Q: The target is a four helix bundle protein from Flavobacteriaceae: MYSSFEDLEVYKTTIKFTGQVYDLLKRSPLKEDFAMVDQVRRATISISNNISEGFERETDKELIRFLYFSKGSAGEIRNLFNLMEEVGYFKVEELVDYKKQAINISKQLANYIKYVKKRSNL

The starting minibinder is: MKKMTPKERLALKLNGASWGFVKAVISKAADADPNGSDPEAGAIIEGALDFANKFTDYLLKLLREERERQ

Folding the sequences together gives this model.
Amino acid sequence: MYSSFEDLEVYKTTIKFTGQVYDLLKRSPLKEDFAMVDQVRRATISISNNISEGFERETDKELIRFLYFSKGSAGEIRNLFNLMEEVGYFKVEELVDYKKQAINISKQLANYIKYVKKRSNL
Amino acid sequence: MKKMTPKERLALKLNGASWGFVKAVISKAADADPNGSDPEAGAIIEGALDFANKFTDYLLKLLREERERQ
Repeated sequence: MYSSFEDLEVYKTTIKFTGQVYDLLKRSPLKEDFAMVDQVRRATISISNNISEGFERETDKELIRFLYFSKGSAGEIRNLFNLMEEVGYFKVEELVDYKKQAINISKQLANYIKYVKKRSNL
Repeated sequence: MKKMTPKERLALKLNGASWGFVKAVISKAADADPNGSDPEAGAIIEGALDFANKFTDYLLKLLREERERQ
């Protein structure tokens, strides 16, 4: 159906989310916590990288594999937001929309996995 | 400059390790099911994702309990 991964709704959502997370990473005291910044950056970038890598593979099985990797990374970033709140870097009100976006991305990935399995008779 | 407590630093490391383990499980399950048709491979992947979320919830609970003792 789609000719490129840039046309996927989940990919567009993830790229916008990534930009917002990168803005969050510039804020103190988080920006001085290099270990957490590194984990956040890697998990966030992995969401979109796994979508694009899976899309470019030859089979729907490989696409599903990479979509699961992406879904894992969406869970990882949601957890890192919970840790940011717990350690006191941000108040819950500052992170609620970020967590909602991570949850939405995970739902979009689940729906796309379901679609790919169905078209593959899996 | 905020410095993590030793317990907060441990929780961050364990979080990274648990998600690394989940990714390894996904890779192994996908390799064991080259046709993508085995529902048990899918169930293993979903179980690993669920485990990582639950493990994270447990780490957060432990951090809260420790802070409340302080």

Where do they meet?

A: Two binder helices lie across a mostly helical target surface, with Lys61 and Arg65 at one end, Tyr68 and Gly72 farther along, and Met36, Leu83 and Glu86 toward the other end. All structures and binding changes here are computed, not measured.

Q: Binder Lys23 forms a salt bridge with target Glu76. What does Lys23→Gln do to predicted affinity?

A: Nothing meaningful. Glutamine only grazes target Phe69 and Ser73, so the bridge seems dispensable. A mutant replaces the parent, the best design so far, only if it ranks higher.

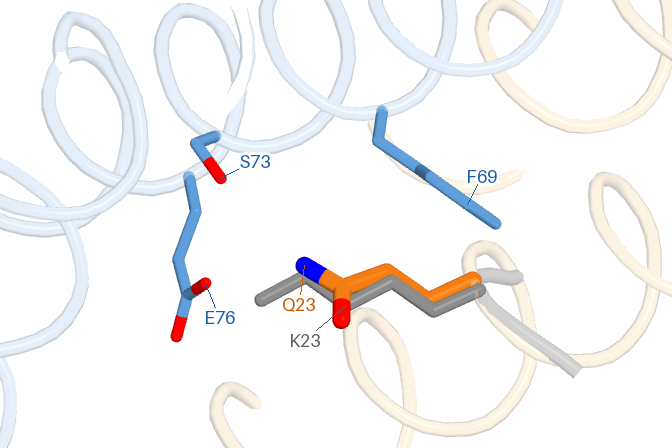
Lys23→Gln near target Phe69, Ser73 and Glu76, with the old side chain gray, the new orange and target residues blue. Each close-up shows one of several predicted models, with close polar atoms joined by dashes; the text counts only contacts that most of the models share.

Q: Binder Ile26 rests against target Tyr68 and Phe69. Would Ile26→Leu be a gain or a loss?

A: A predicted loss. The mutant has no reliable pose to inspect, but isoleucine's branching may fit these rings better.

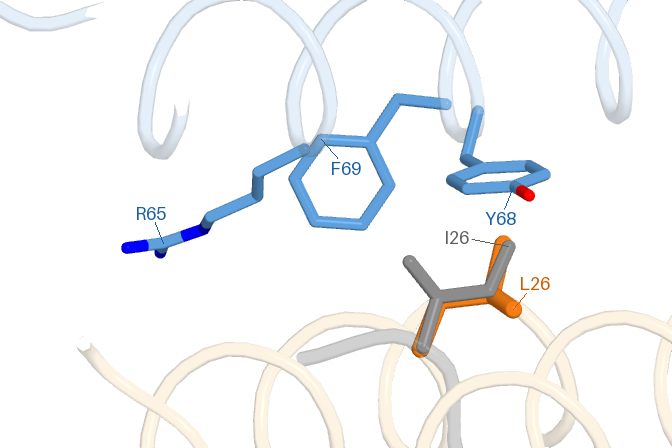
Ile26→Leu near target Arg65, Tyr68 and Phe69.

Q: Binder Leu60 contacts target Asn82, Leu83 and Glu86. True or false: Leu60→Ser binds less tightly than the parent.

A: True, as modelled. The mutant's placement is uncertain, though small, polar serine probably cannot cover this patch as leucine does.

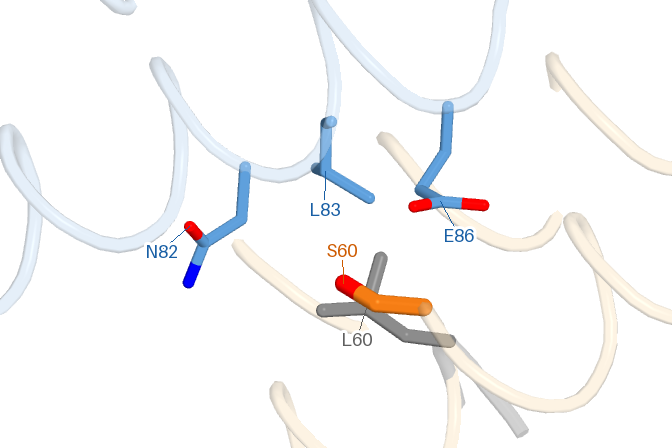
Leu60→Ser beside target Asn82, Leu83 and Glu86.

Q: Binder Leu49 hardly reaches target Tyr68 and Gly72. Does Leu49→Phe improve binding?

A: Yes, predicted binding goes up, and this becomes the parent. The ring lies against target Tyr68, Lys71 and Gly72, probably filling space left by glycine's lack of a side chain. Elsewhere, binder Asn53 gains a hydrogen bond to target Arg78, while binder Asp31 loses its salt bridge to target Arg65.

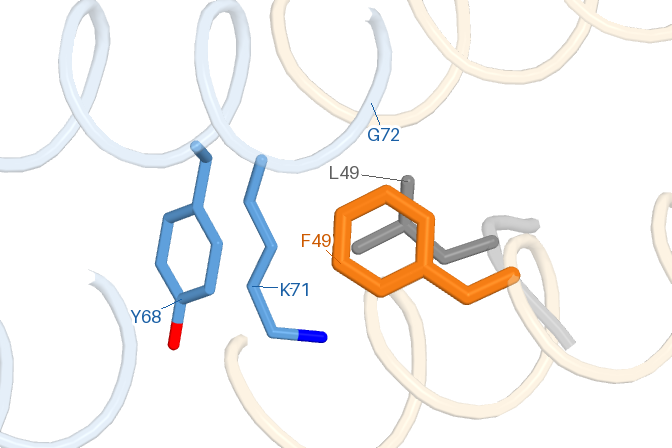
Leu49→Phe with target Tyr68, Lys71 and Gly72.

Q: Binder Ser27 hydrogen-bonds to target Arg65, and Asp33, in the binder's loop, brushes target Lys61. Will the target be bound less tightly after Ser27→Asn/Asp33→Ser?

A: No, far more tightly in the prediction, and both are carried forward. Asn27 keeps the bond and also contacts target Phe69, while Ser33 makes a backbone hydrogen bond with target Lys61. Binder Asp31 regains its bridge, binder Ser37 meets target Lys117, and binder Asn53 loses its bond to target Arg78. This end may seat better, but neither substitution can be credited alone.

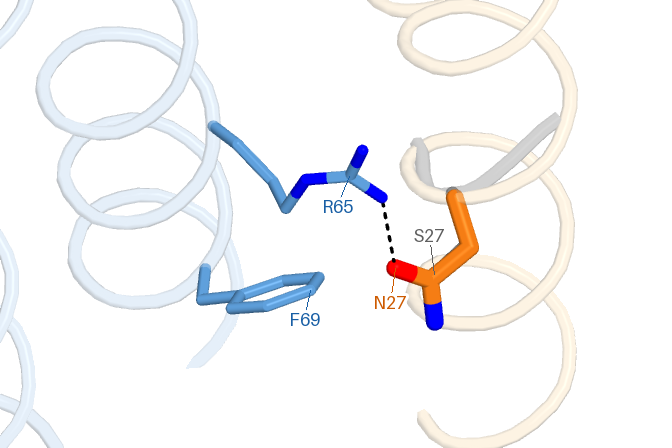
Ser27→Asn with target Arg65 and Phe69.

Q: Binder Asn15 sits against target Leu83. With Asn15→Val, is binding tightened or loosened?

A: Tightened, by the look of the model, giving a new parent. Valine contacts target Leu80, and binder Leu12 now reaches target Leu83. A nonpolar side chain likely suits these leucines better than an amide, which is costly to remove from water.

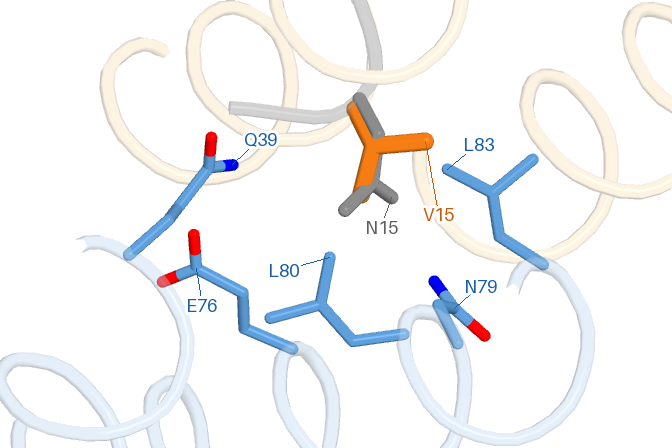
Asn15→Val near target Asn79, Leu80 and Leu83.

Q: Pro34, in the binder's loop, just skims target Lys61. What does Pro34→Leu do to affinity?

A: It lowers predicted affinity. Leucine leans on that lysine, but binder Ala30 loses its backbone hydrogen bond to it, and binder Ser37 leaves target Lys117. Proline's rigidity may hold the loop in a useful shape.

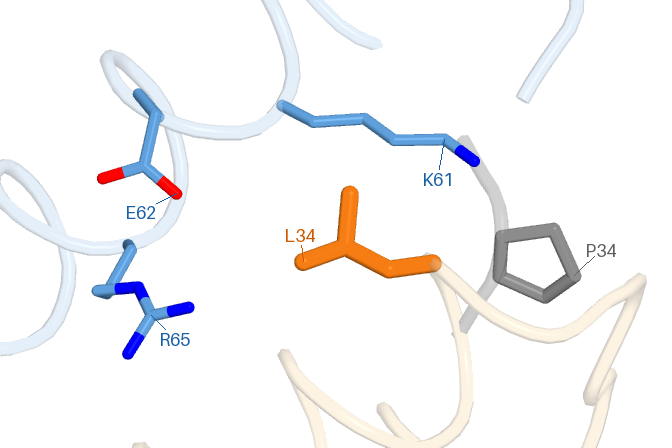
Pro34→Leu near target Lys61, Glu62 and Arg65.

Q: Binder Trp19 covers target Gly72, Gly75, Glu76 and Asn79. Would Trp19→Tyr be a gain or a loss?

A: Neither one, as computed. Tyrosine covers much the same patch and hydrogen-bonds to the target's Asn79 and Gly75 backbone. Either flat ring seems to suit the surface over the glycines.

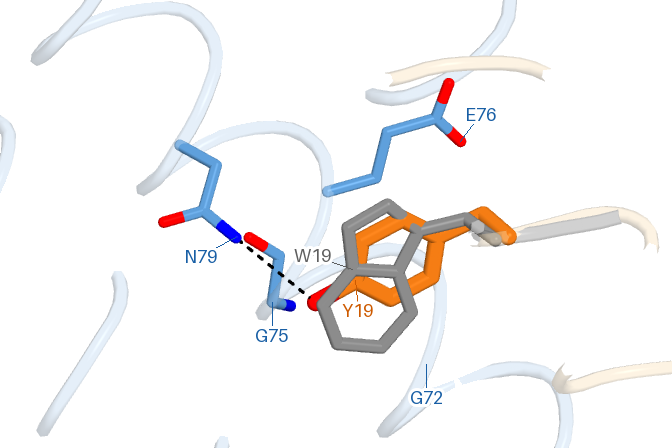
Trp19→Tyr with target Gly72, Gly75, Glu76 and Asn79.

Q: Ser37, in the binder's loop, touches target Lys117 and Leu122. True or false: Ser37→Leu binds less tightly than the parent.

A: False; predicted binding is roughly equal. Leucine trades target Leu122 for Ile64, and binder Ile26 picks up target Arg65. The exchange may simply balance out.

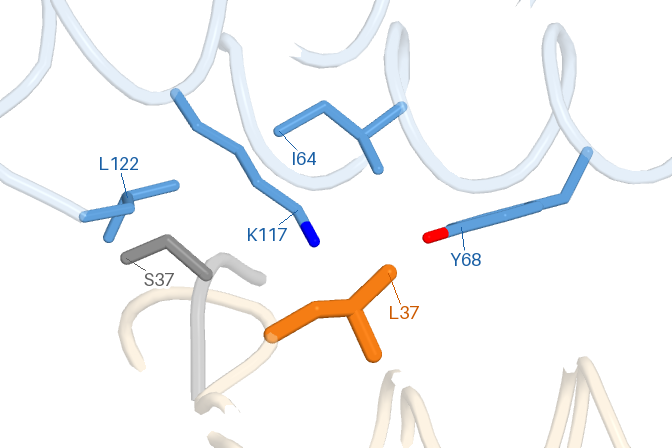
Ser37→Leu near target Ile64, Lys117 and Leu122.

Q: Binder Arg67 makes a salt bridge with target Glu86 and hydrogen-bonds to its backbone. Does Arg67→Tyr improve binding?

A: No, modelled binding stays about the same. Tyrosine rests on that glutamate, while binder Met1 loses target Glu32 and binder Lys2 loses target Val87. These peripheral contacts may matter little.

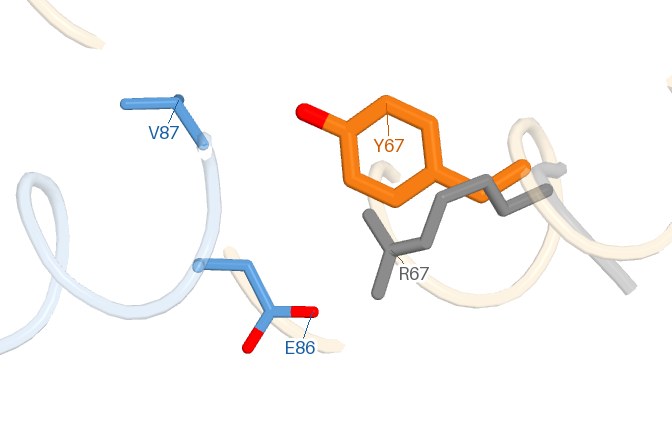
Arg67→Tyr beside target Glu86 and Val87.

Q: Binder Ala30 touches target Arg65 and has a backbone hydrogen bond with target Lys61. Will the target be bound less tightly after Ala30→Ile?

A: No, it is predicted to be bound more tightly, and this mutant becomes the parent. Isoleucine keeps the bond and nestles among target Lys61, Arg65 and Tyr68. Its bulk probably buries more of the ring and the hydrocarbon stems of the charged residues. Far away, binder Met4 slips off target Val87.

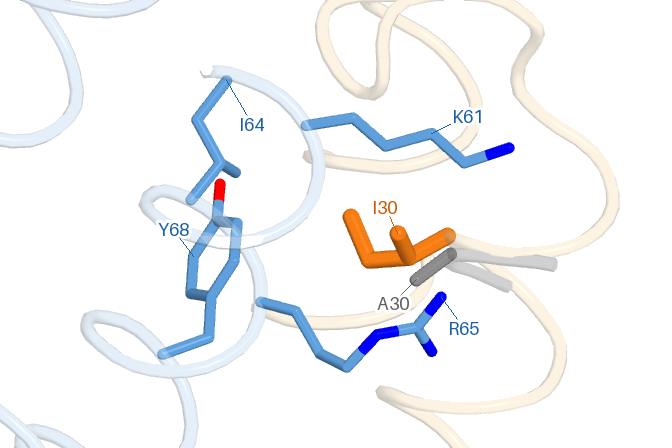
Ala30→Ile with target Lys61, Ile64, Arg65 and Tyr68.

Q: Binder Leu12 contacts target Ala35, Met36, Gln39 and Leu83, with a backbone hydrogen bond to the glutamine. With Leu12→Tyr, is binding tightened or loosened?

A: Seemingly neither, in the prediction. Tyrosine retains all of these, suggesting room for either large side chain. Binder Lys2 gains target Pro29, and binder Met4 gains target Val87 and Tyr89, without evident benefit.

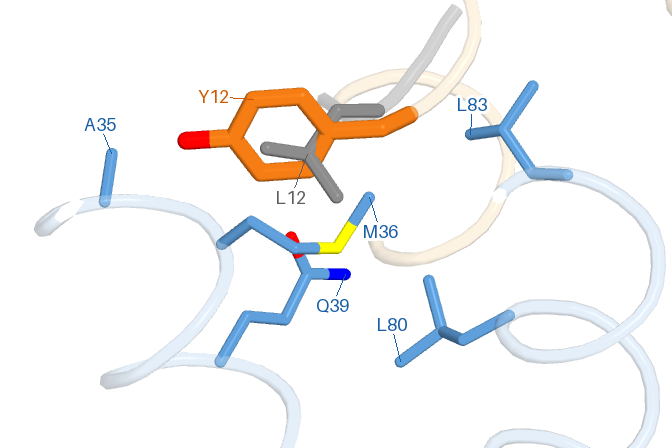
Leu12→Tyr with target Ala35, Met36, Gln39 and Leu83.

Q: Binder Lys2 lies against target Val87 and Tyr89, hydrogen-bonding to the valine's backbone. What does Lys2→Ile do to affinity?

A: Computed affinity holds steady. Isoleucine gives up the bond and contacts target Gly88 and Tyr89, while binder Met4 returns to target Val87. The binder's tail appears adaptable.

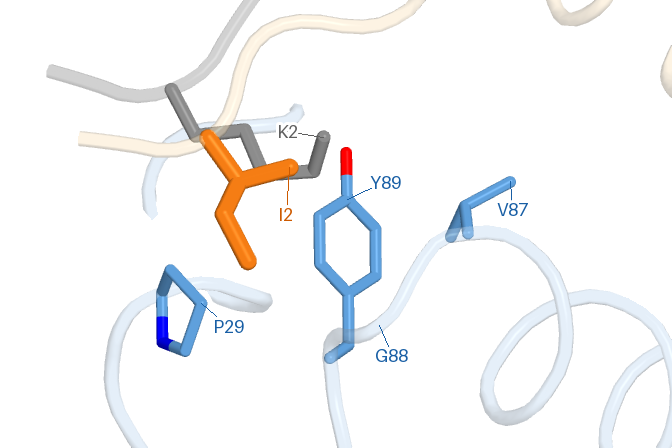
Lys2→Ile near target Val87, Gly88 and Tyr89.

Q: Binder Glu46 forms a salt bridge with target Lys71. Would Glu46→Asp be a gain or a loss?

A: Neither is predicted. The shorter aspartate makes no lasting target contact, and binder Phe49 loses target Tyr68. The contacts don't explain why these losses are tolerated.

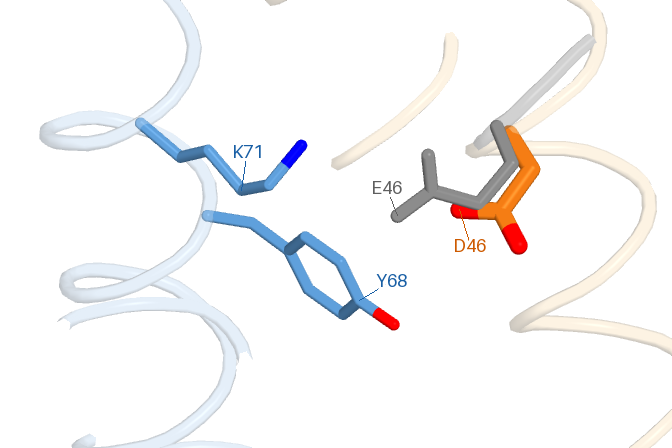
Glu46→Asp near target Tyr68 and Lys71.

Q: Asn35, in the binder's loop, grazes target Lys61, Ile64 and Asn121. True or false: Asn35→Asp binds less tightly than the parent.

A: False; binding is expected to be similar. Aspartate grazes the same residues, perhaps too loosely for its charge to help.

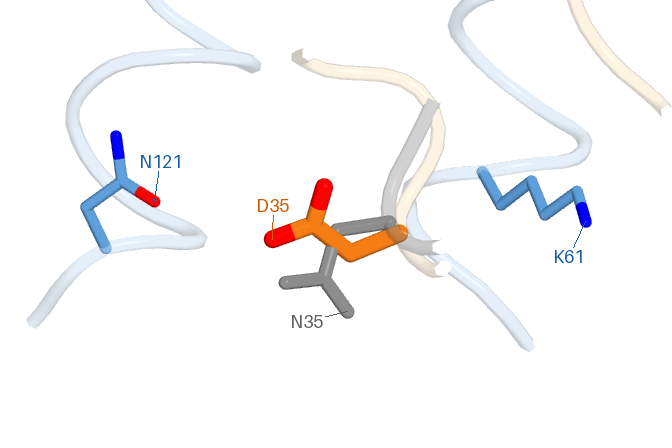
Asn35→Asp near target Lys61 and Asn121.

Q: Binder Arg9 has a salt bridge to target Asp33. Does Arg9→Leu make it bind better?

A: No, predicted binding stays about level. Leucine loses the bridge and only brushes target Ala35. Competition from water may leave that charge pair worth little.

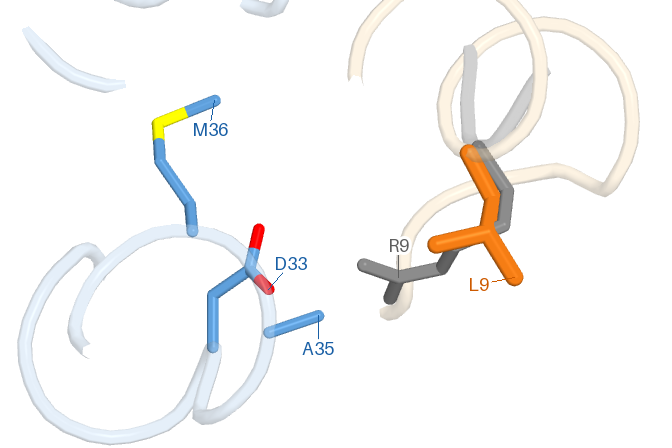
Arg9→Leu near target Asp33, Ala35 and Met36.

Q: The parent's Arg67 still has its salt bridge and hydrogen bond to target Glu86. Will the target be bound less tightly after Arg67→Ala?

A: No, about equally tightly in the model. Alanine has no persistent target contact, and binder Met4 regains target Val87. With both tyrosine and alanine tolerated, this side chain probably contributes little.

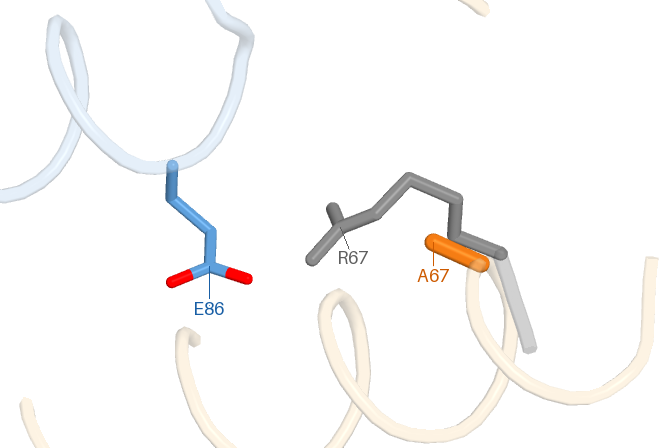
Arg67→Ala near target Glu86.

Q: Which design ranks best overall?

A: The one carrying Asn15→Val/Ser27→Asn/Ala30→Ile/Asp33→Ser/Leu49→Phe, which has a confidently modelled interface and is predicted to bind far better than the start: MKKMTPKERLALKLVGASWGFVKAVINKAIDASPNGSDPEAGAIIEGAFDFANKFTDYLLKLLREERERQ

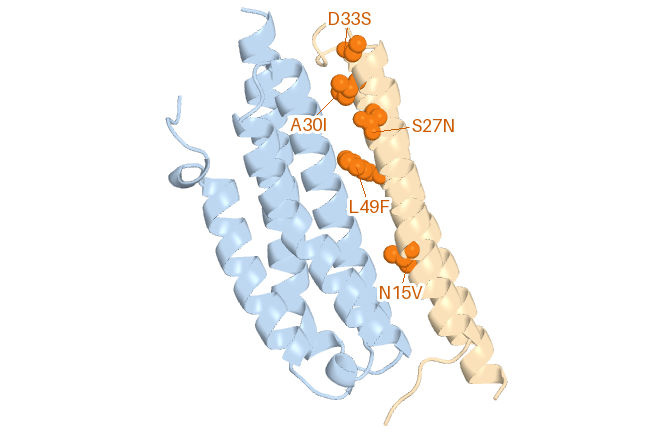
The whole complex, with the target pale blue, the binder pale orange and side chains that differ from the start as orange spheres.

Q: What does this target want from a binder?

A: The predictions favor well-fitted nonpolar side chains: binder Phe49 and either Trp19 or Tyr19 around target Gly72, binder Ile26 and Ile30 against target Tyr68, binder Val15 on target Leu80, and binder Leu60 on target Leu83. They also favor binder Asn27 and Ser33 as a pair, hydrogen-bonding with target Arg65 and Lys61.

Binder position 12 accepts leucine or tyrosine, and the salt bridges from positions 9, 23, 46 and 67 appear individually expendable. What the predictions advise against is leucine in place of Ile26 or the loop's Pro34, and shrinking Leu60 to a polar serine.